The target is an ANTAR domain-containing protein from an unclassified Streptomyces.

Target sequence: MRDQENPRPSDEAGELEEKVAELRRAVVSHAVVDQAVGVVVAYCGLAPDAARDVLDDISRDSGTELRSVSERLVRWPHEGRLPDDLRRPLEAALDRRRGDTP

Starting binder: SLSKEEIIIKALRRHDDINDKLLKIIDEIEDDDDDDDEEIEKLERLLSSIGFAIGAEIVKYLRNNS

All structures and binding outcomes below come from computation, and none has been measured.

## Mutant 1

Problem: What do L12F in the binder's first helix and I54L in its second do to the starting sequence?

Solution: The pair is predicted to be beneficial and becomes the parent sequence. The starting binder has no reliable placement, whereas now F12 rests against target Q35, V39 and V74, and L54 against target D34 and Q35. An aromatic ring plausibly suits the valine patch, but neither change is tested alone.

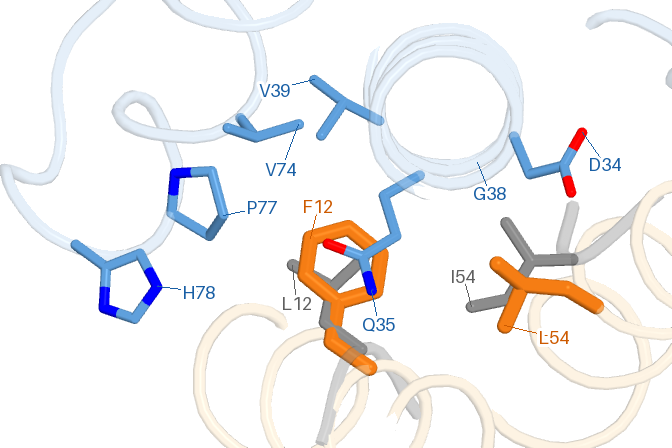
L12F and I54L near target D34, Q35, V39 and V74, with old side chains gray, new ones orange and target residues blue. Only one of the repeated predictions is pictured each time, with dashes for its possible hydrogen bonds; some don't hold up in repeat predictions, and the text doesn't count them.

## Mutant 2

Problem: How does I26T, late in the first helix, compare with the parent sequence?

Solution: It is far inferior by the score and is discarded. I26 lies against target L23, and with threonine the model cannot place the binder reliably. A smaller, more polar side chain probably covers that leucine poorly.

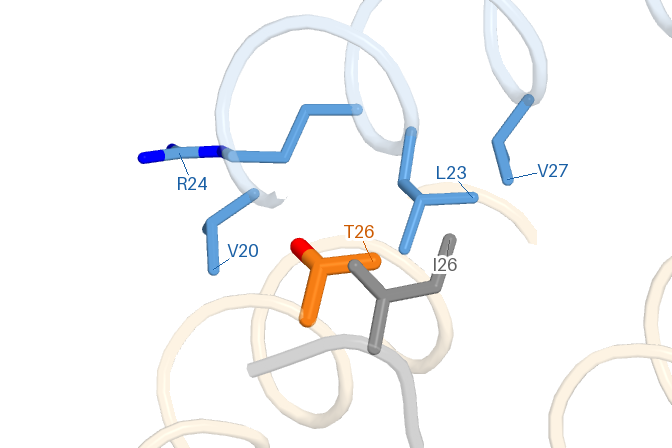
I26T with target V20, L23, R24 and V27.

## Mutant 3

Problem: What follows from L62K, near the end of the second helix?

Solution: A large predicted loss follows, so L62 stays. The leucine contacts target A42, while the lysine mutant has no dependable binding position. Alanine offers nothing to offset a charge, which may explain the result.

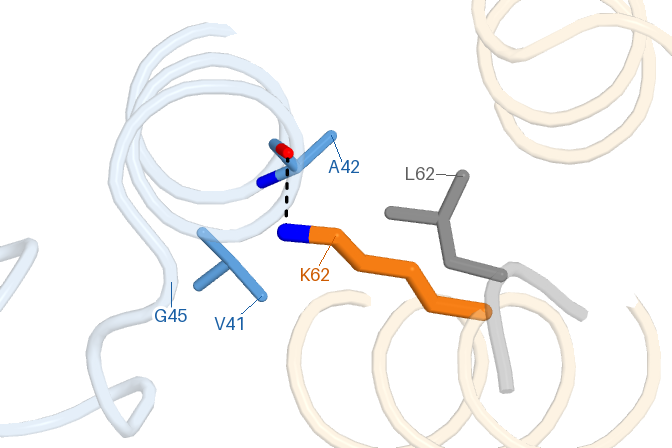
L62K beside target V41, A42 and G45.

## Mutant 4

Problem: What is the effect of N19E in the first helix?

Solution: The predicted effect is strongly negative, and the change is dropped. N19 touches target V27, and glutamate leaves the docking uncertain. A carboxylate is probably costly to strip of water against this nonpolar surface.

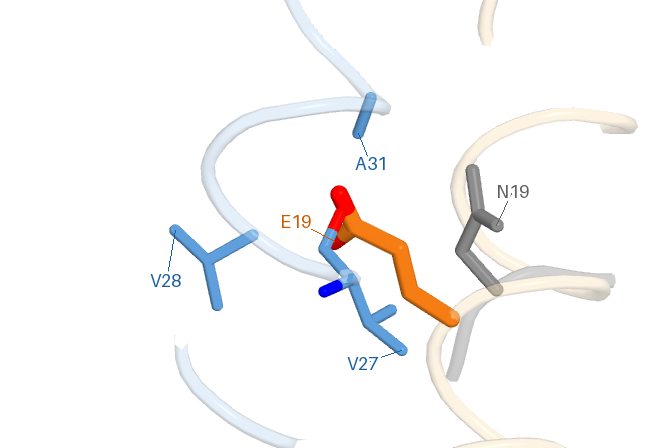
N19E, overlaid on the parent's pose, near target V27, V28 and A31.

## Mutant 5

Problem: How do H15K in the first helix and E44I in the second fare together?

Solution: Predicted binding is greatly reduced, and neither is kept. H15 sits against target A31 and D34 and hydrogen-bonds to D34 and Q35, while E44 only grazes target L23. The mutant has no settled placement. Losing the histidine's fit seems the likelier cause, though the changes are not separated.

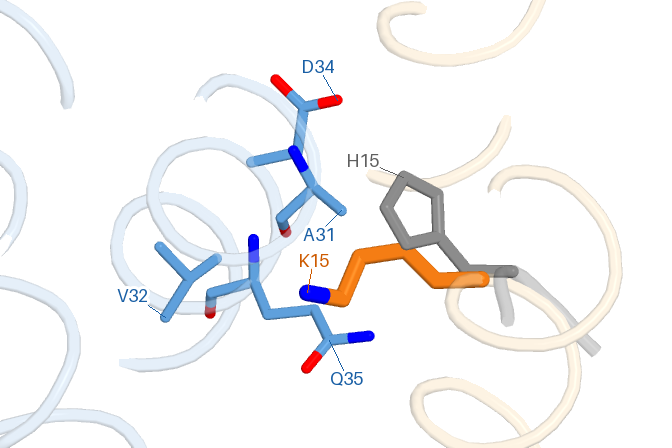
H15K, overlaid on the parent's pose, near target A31, D34 and Q35.

## Mutant 6

Problem: What comes of E5D and D16Y, both in the first helix?

Solution: They are predicted to be highly deleterious and are discarded. E5 hydrogen-bonds to target Y43 and touches P77, and D16 hydrogen-bonds to target Q35. No trustworthy complex remains. Aspartate may be too short at position 5, tyrosine too bulky at 16, or both.

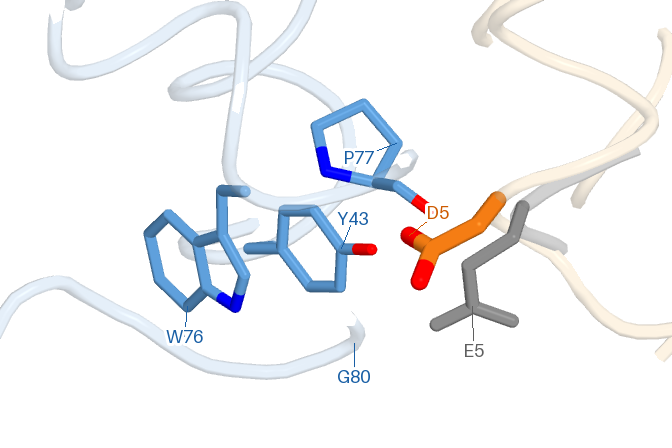
E5D, overlaid on the parent's pose, near target Y43, W76 and P77.

## Mutant 7

Problem: How do I29V in the connecting loop and G55H in the second helix affect the design?

Solution: They bring a large predicted gain, giving a new parent sequence. V29 touches target V20, as I29 did. G55 only brushed target V41 and P48, but H55 lies against D34, V37 and P48 and hydrogen-bonds to the D34 backbone. Meanwhile, binder H15 loses its hold on target D34, and binder I40 leaves target K19. Filling the space beside glycine probably matters most, although G55H is not isolated.

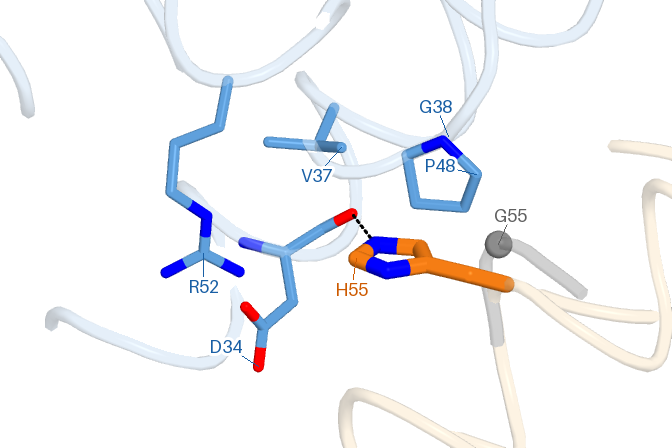
G55H with target D34, V37 and P48.

## Mutant 8

Problem: What happens with F12T in the first helix and H55R in the second?

Solution: The mutant is far inferior by the score, so the parent sequence stands. The model no longer finds a convincing arrangement. Threonine probably cannot replace the ring of F12 on target Q35, V39 and V74, and long, flexible arginine may fit poorly where H55 meets target D34, V37 and P48. Either could be responsible.

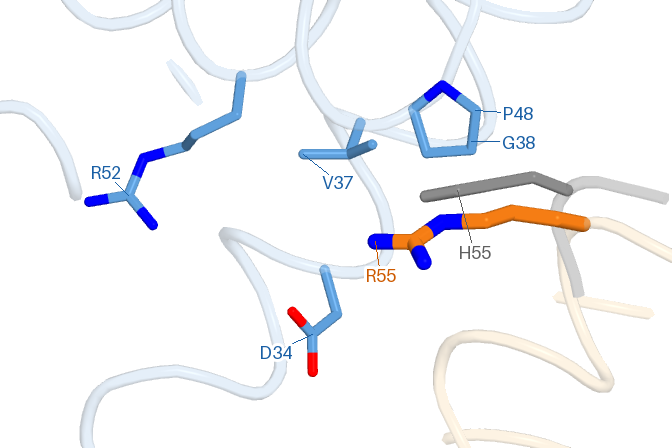
H55R with target D34, V37, P48 and R52.

## Mutant 9

Problem: What does I40R do in the second helix?

Solution: Predicted binding is improved, and this becomes the parent sequence. I40 touched target L23, whereas R40 forms a salt bridge with target E22. Binder D36 and E39 now pair with target K19 in place of binder D37, and binder L43 reaches target V27. Binder D36 leaves target L16, and binder L47 leaves target A26. Complementary charges appear to suit this end of the interface.

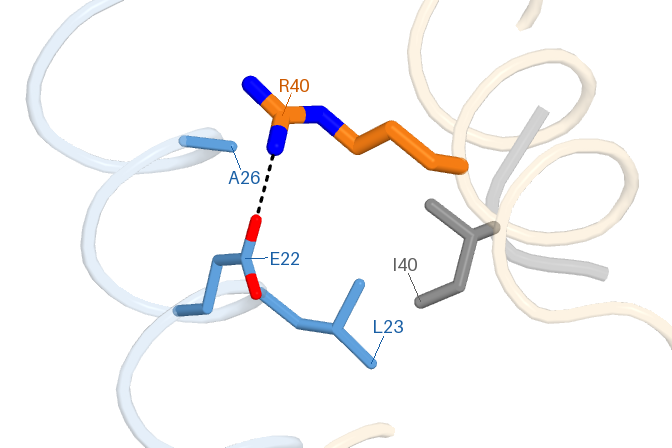
I40R, with the old binder overlaid on the new pose, near target E22, L23 and A26.

## Mutant 10

Problem: What results from combining E5Q in the first helix with R40I in the second?

Solution: The predicted effect is negative, and both are dropped. Q5 trades the glutamate's hydrogen bond to target Y43 for one to the P77 backbone. I40 touches target L16 instead of pairing with E22, and binder D36 and E39 lose their bridges to target K19. New loop contacts with target L16 and V20 apparently do not compensate. This agrees with mutant 9, though E5Q may contribute.

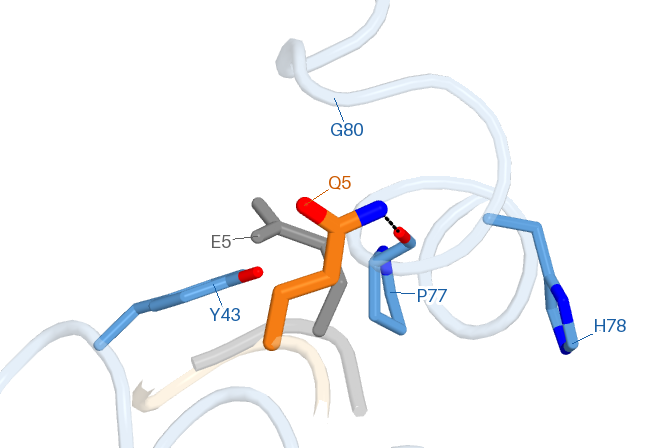
E5Q with target Y43, P77 and H78.

## Mutant 11

Problem: How does the binder respond to I8Y and F12L in its first helix?

Solution: Predicted binding is sharply reduced, so neither is retained. I8 nestles against target A42, Y43 and P77, next to F12 on Q35, V39 and V74. The mutant cannot be positioned with confidence. Tyrosine may crowd one site, or leucine may underfill the other.

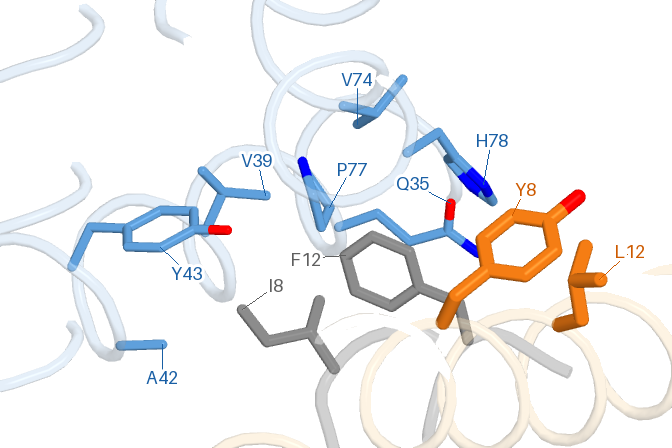
I8Y and F12L, overlaid on the parent's pose, near target V39, A42, Y43, V74 and P77.

## Mutant 12

Problem: What is the effect of N19V in the first helix?

Solution: It is predicted to be about neutral, and the parent sequence keeps N19. Asparagine touches target V27, while valine touches A31. Together with mutant 4, this suggests that the site accepts compact, uncharged residues more readily than glutamate.

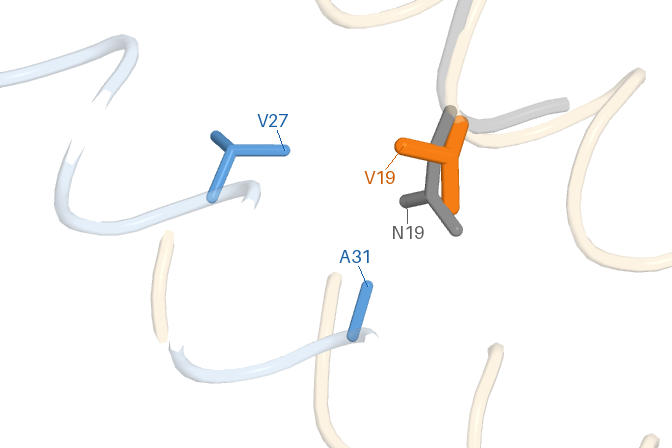
N19V between target V27 and A31.

## Mutant 13

Problem: What do E30L in the loop and E44K in the second helix bring?

Solution: They bring a large predicted loss and are discarded. E30 has no consistent target contact, and E44 only skims target A26 and H30, yet the docking becomes unreliable. The contacts do not explain this, though altered charge or loop shape might.

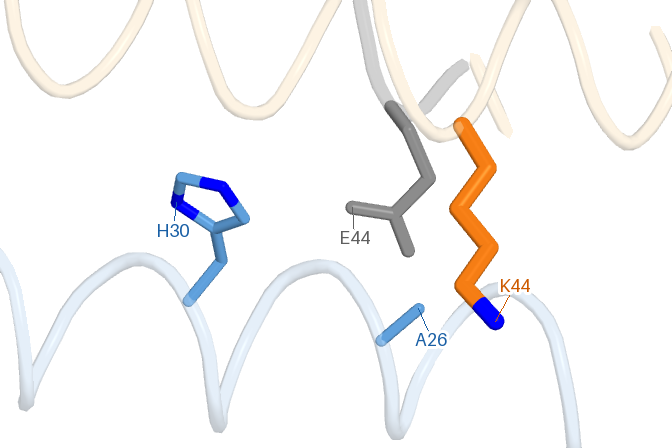
E44K, overlaid on the parent's pose, near target A26 and H30.

## Mutant 14

Problem: How do E5Q and I26T, at opposite ends of the first helix, fare?

Solution: The pair is predicted to be strongly deleterious and is not kept. E5 engages target Y43 and P77, I26 covers target V20 and L23, and the mutant lacks a clear binding position. I26T is the likelier cause, since it alone upset the placement in mutant 2, whereas mutant 10 still docks with Q5.

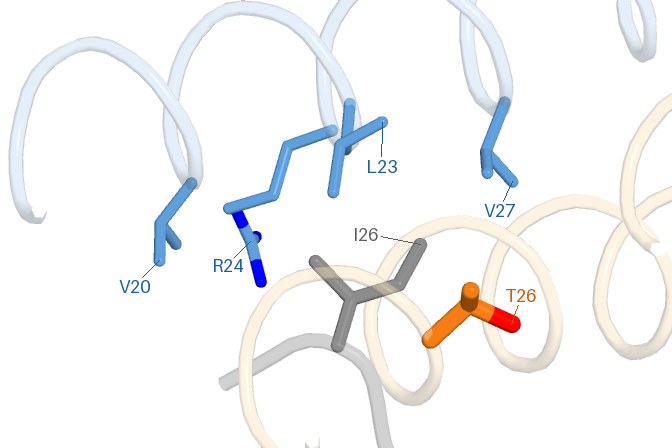
I26T, overlaid on the parent's pose, near target V20, L23 and V27.

## Mutant 15

Problem: What follows from I9L in the first helix?

Solution: Predicted binding is essentially unchanged, and I9 stays. Both residues lie against target P77 and H78, so nonpolar bulk seems to matter more here than branching.

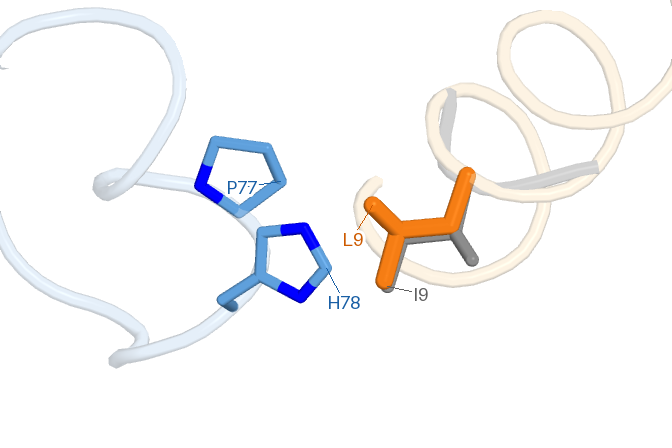
I9L beside target P77 and H78.

## Mutant 16

Problem: What happens when D17A accompanies N19V in the first helix?

Solution: The predicted effect is strongly negative, leaving the parent sequence in place. N19 touches target V27, D17 has no lasting target contact, and the mutant's placement is uncertain. Because N19V alone is about neutral, D17A or the combination is implicated, for reasons the contacts do not reveal.

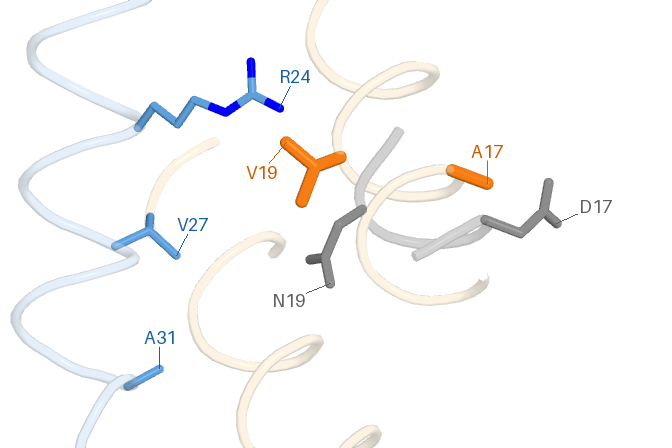
N19V and D17A near target R24, V27 and A31.

## Mutant 17

Problem: How do I9L and I26T, both in the first helix, compare with the parent sequence?

Solution: The mutant is far inferior by the score and is discarded. I9 meets target P77 and H78, I26 meets target V20 and L23, and no reliable complex survives their replacement. Since I9L alone makes little difference, the evidence again points to threonine at position 26.

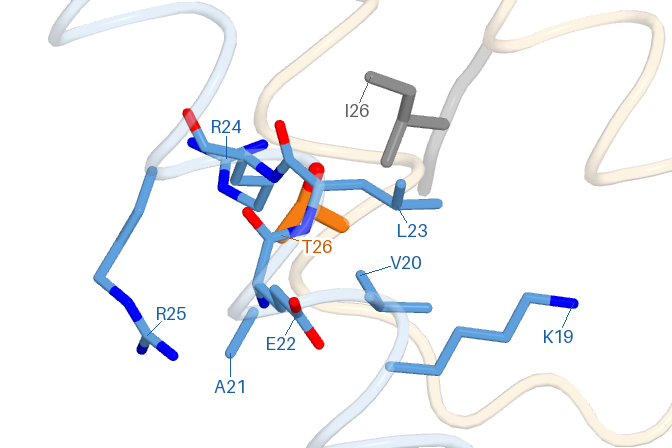
I26T, overlaid on the parent's pose, near target V20, L23 and R24.

## What the predictions favor

The best design is mutant 9, which carries L12F, I29V, I40R, I54L and G55H. It is far superior to the start by the score, and its interface is modelled with confidence.

Final binder: SLSKEEIIIKAFRRHDDINDKLLKIIDEVEDDDDDDDEEREKLERLLSSIGFALHAEIVKYLRNNS

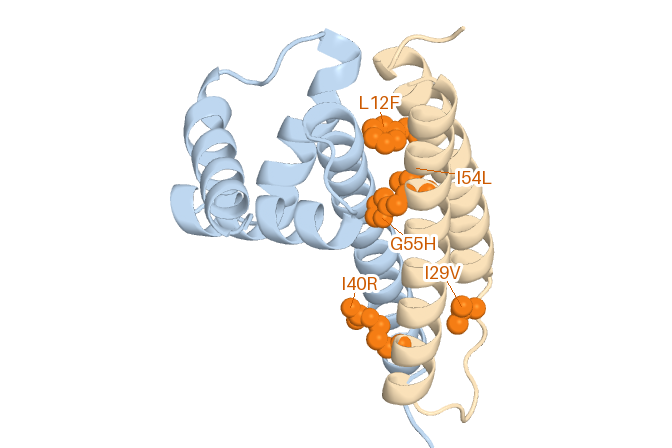
The final complex, with the target pale blue, the binder pale orange and side chains that differ from the start as orange spheres.

The predictions favor nonpolar side chains along the target's helices. On the binder, these are F12 over target V39 and V74, I8 by Y43, isoleucine or leucine at position 9 by P77, I26 on V20 and L23, L54 by Q35, and I58 and L62 on A42.

Polar binder residues complete the fit. H55 bonds to the target's D34 backbone, H15 and D16 to Q35, and E5 to Y43. Binder R40 pairs with target E22, binder D36 and E39 with target K19, and binder D27 with target R24.

The clearest things to avoid in the binder are threonine at position 26, lysine at 62 and glutamate at 19. Paired changes also argue, less firmly, against shrinking F12, replacing H15 or H55, or removing acidic residues such as D17, E30 and E44, even though these acids scarcely meet the target.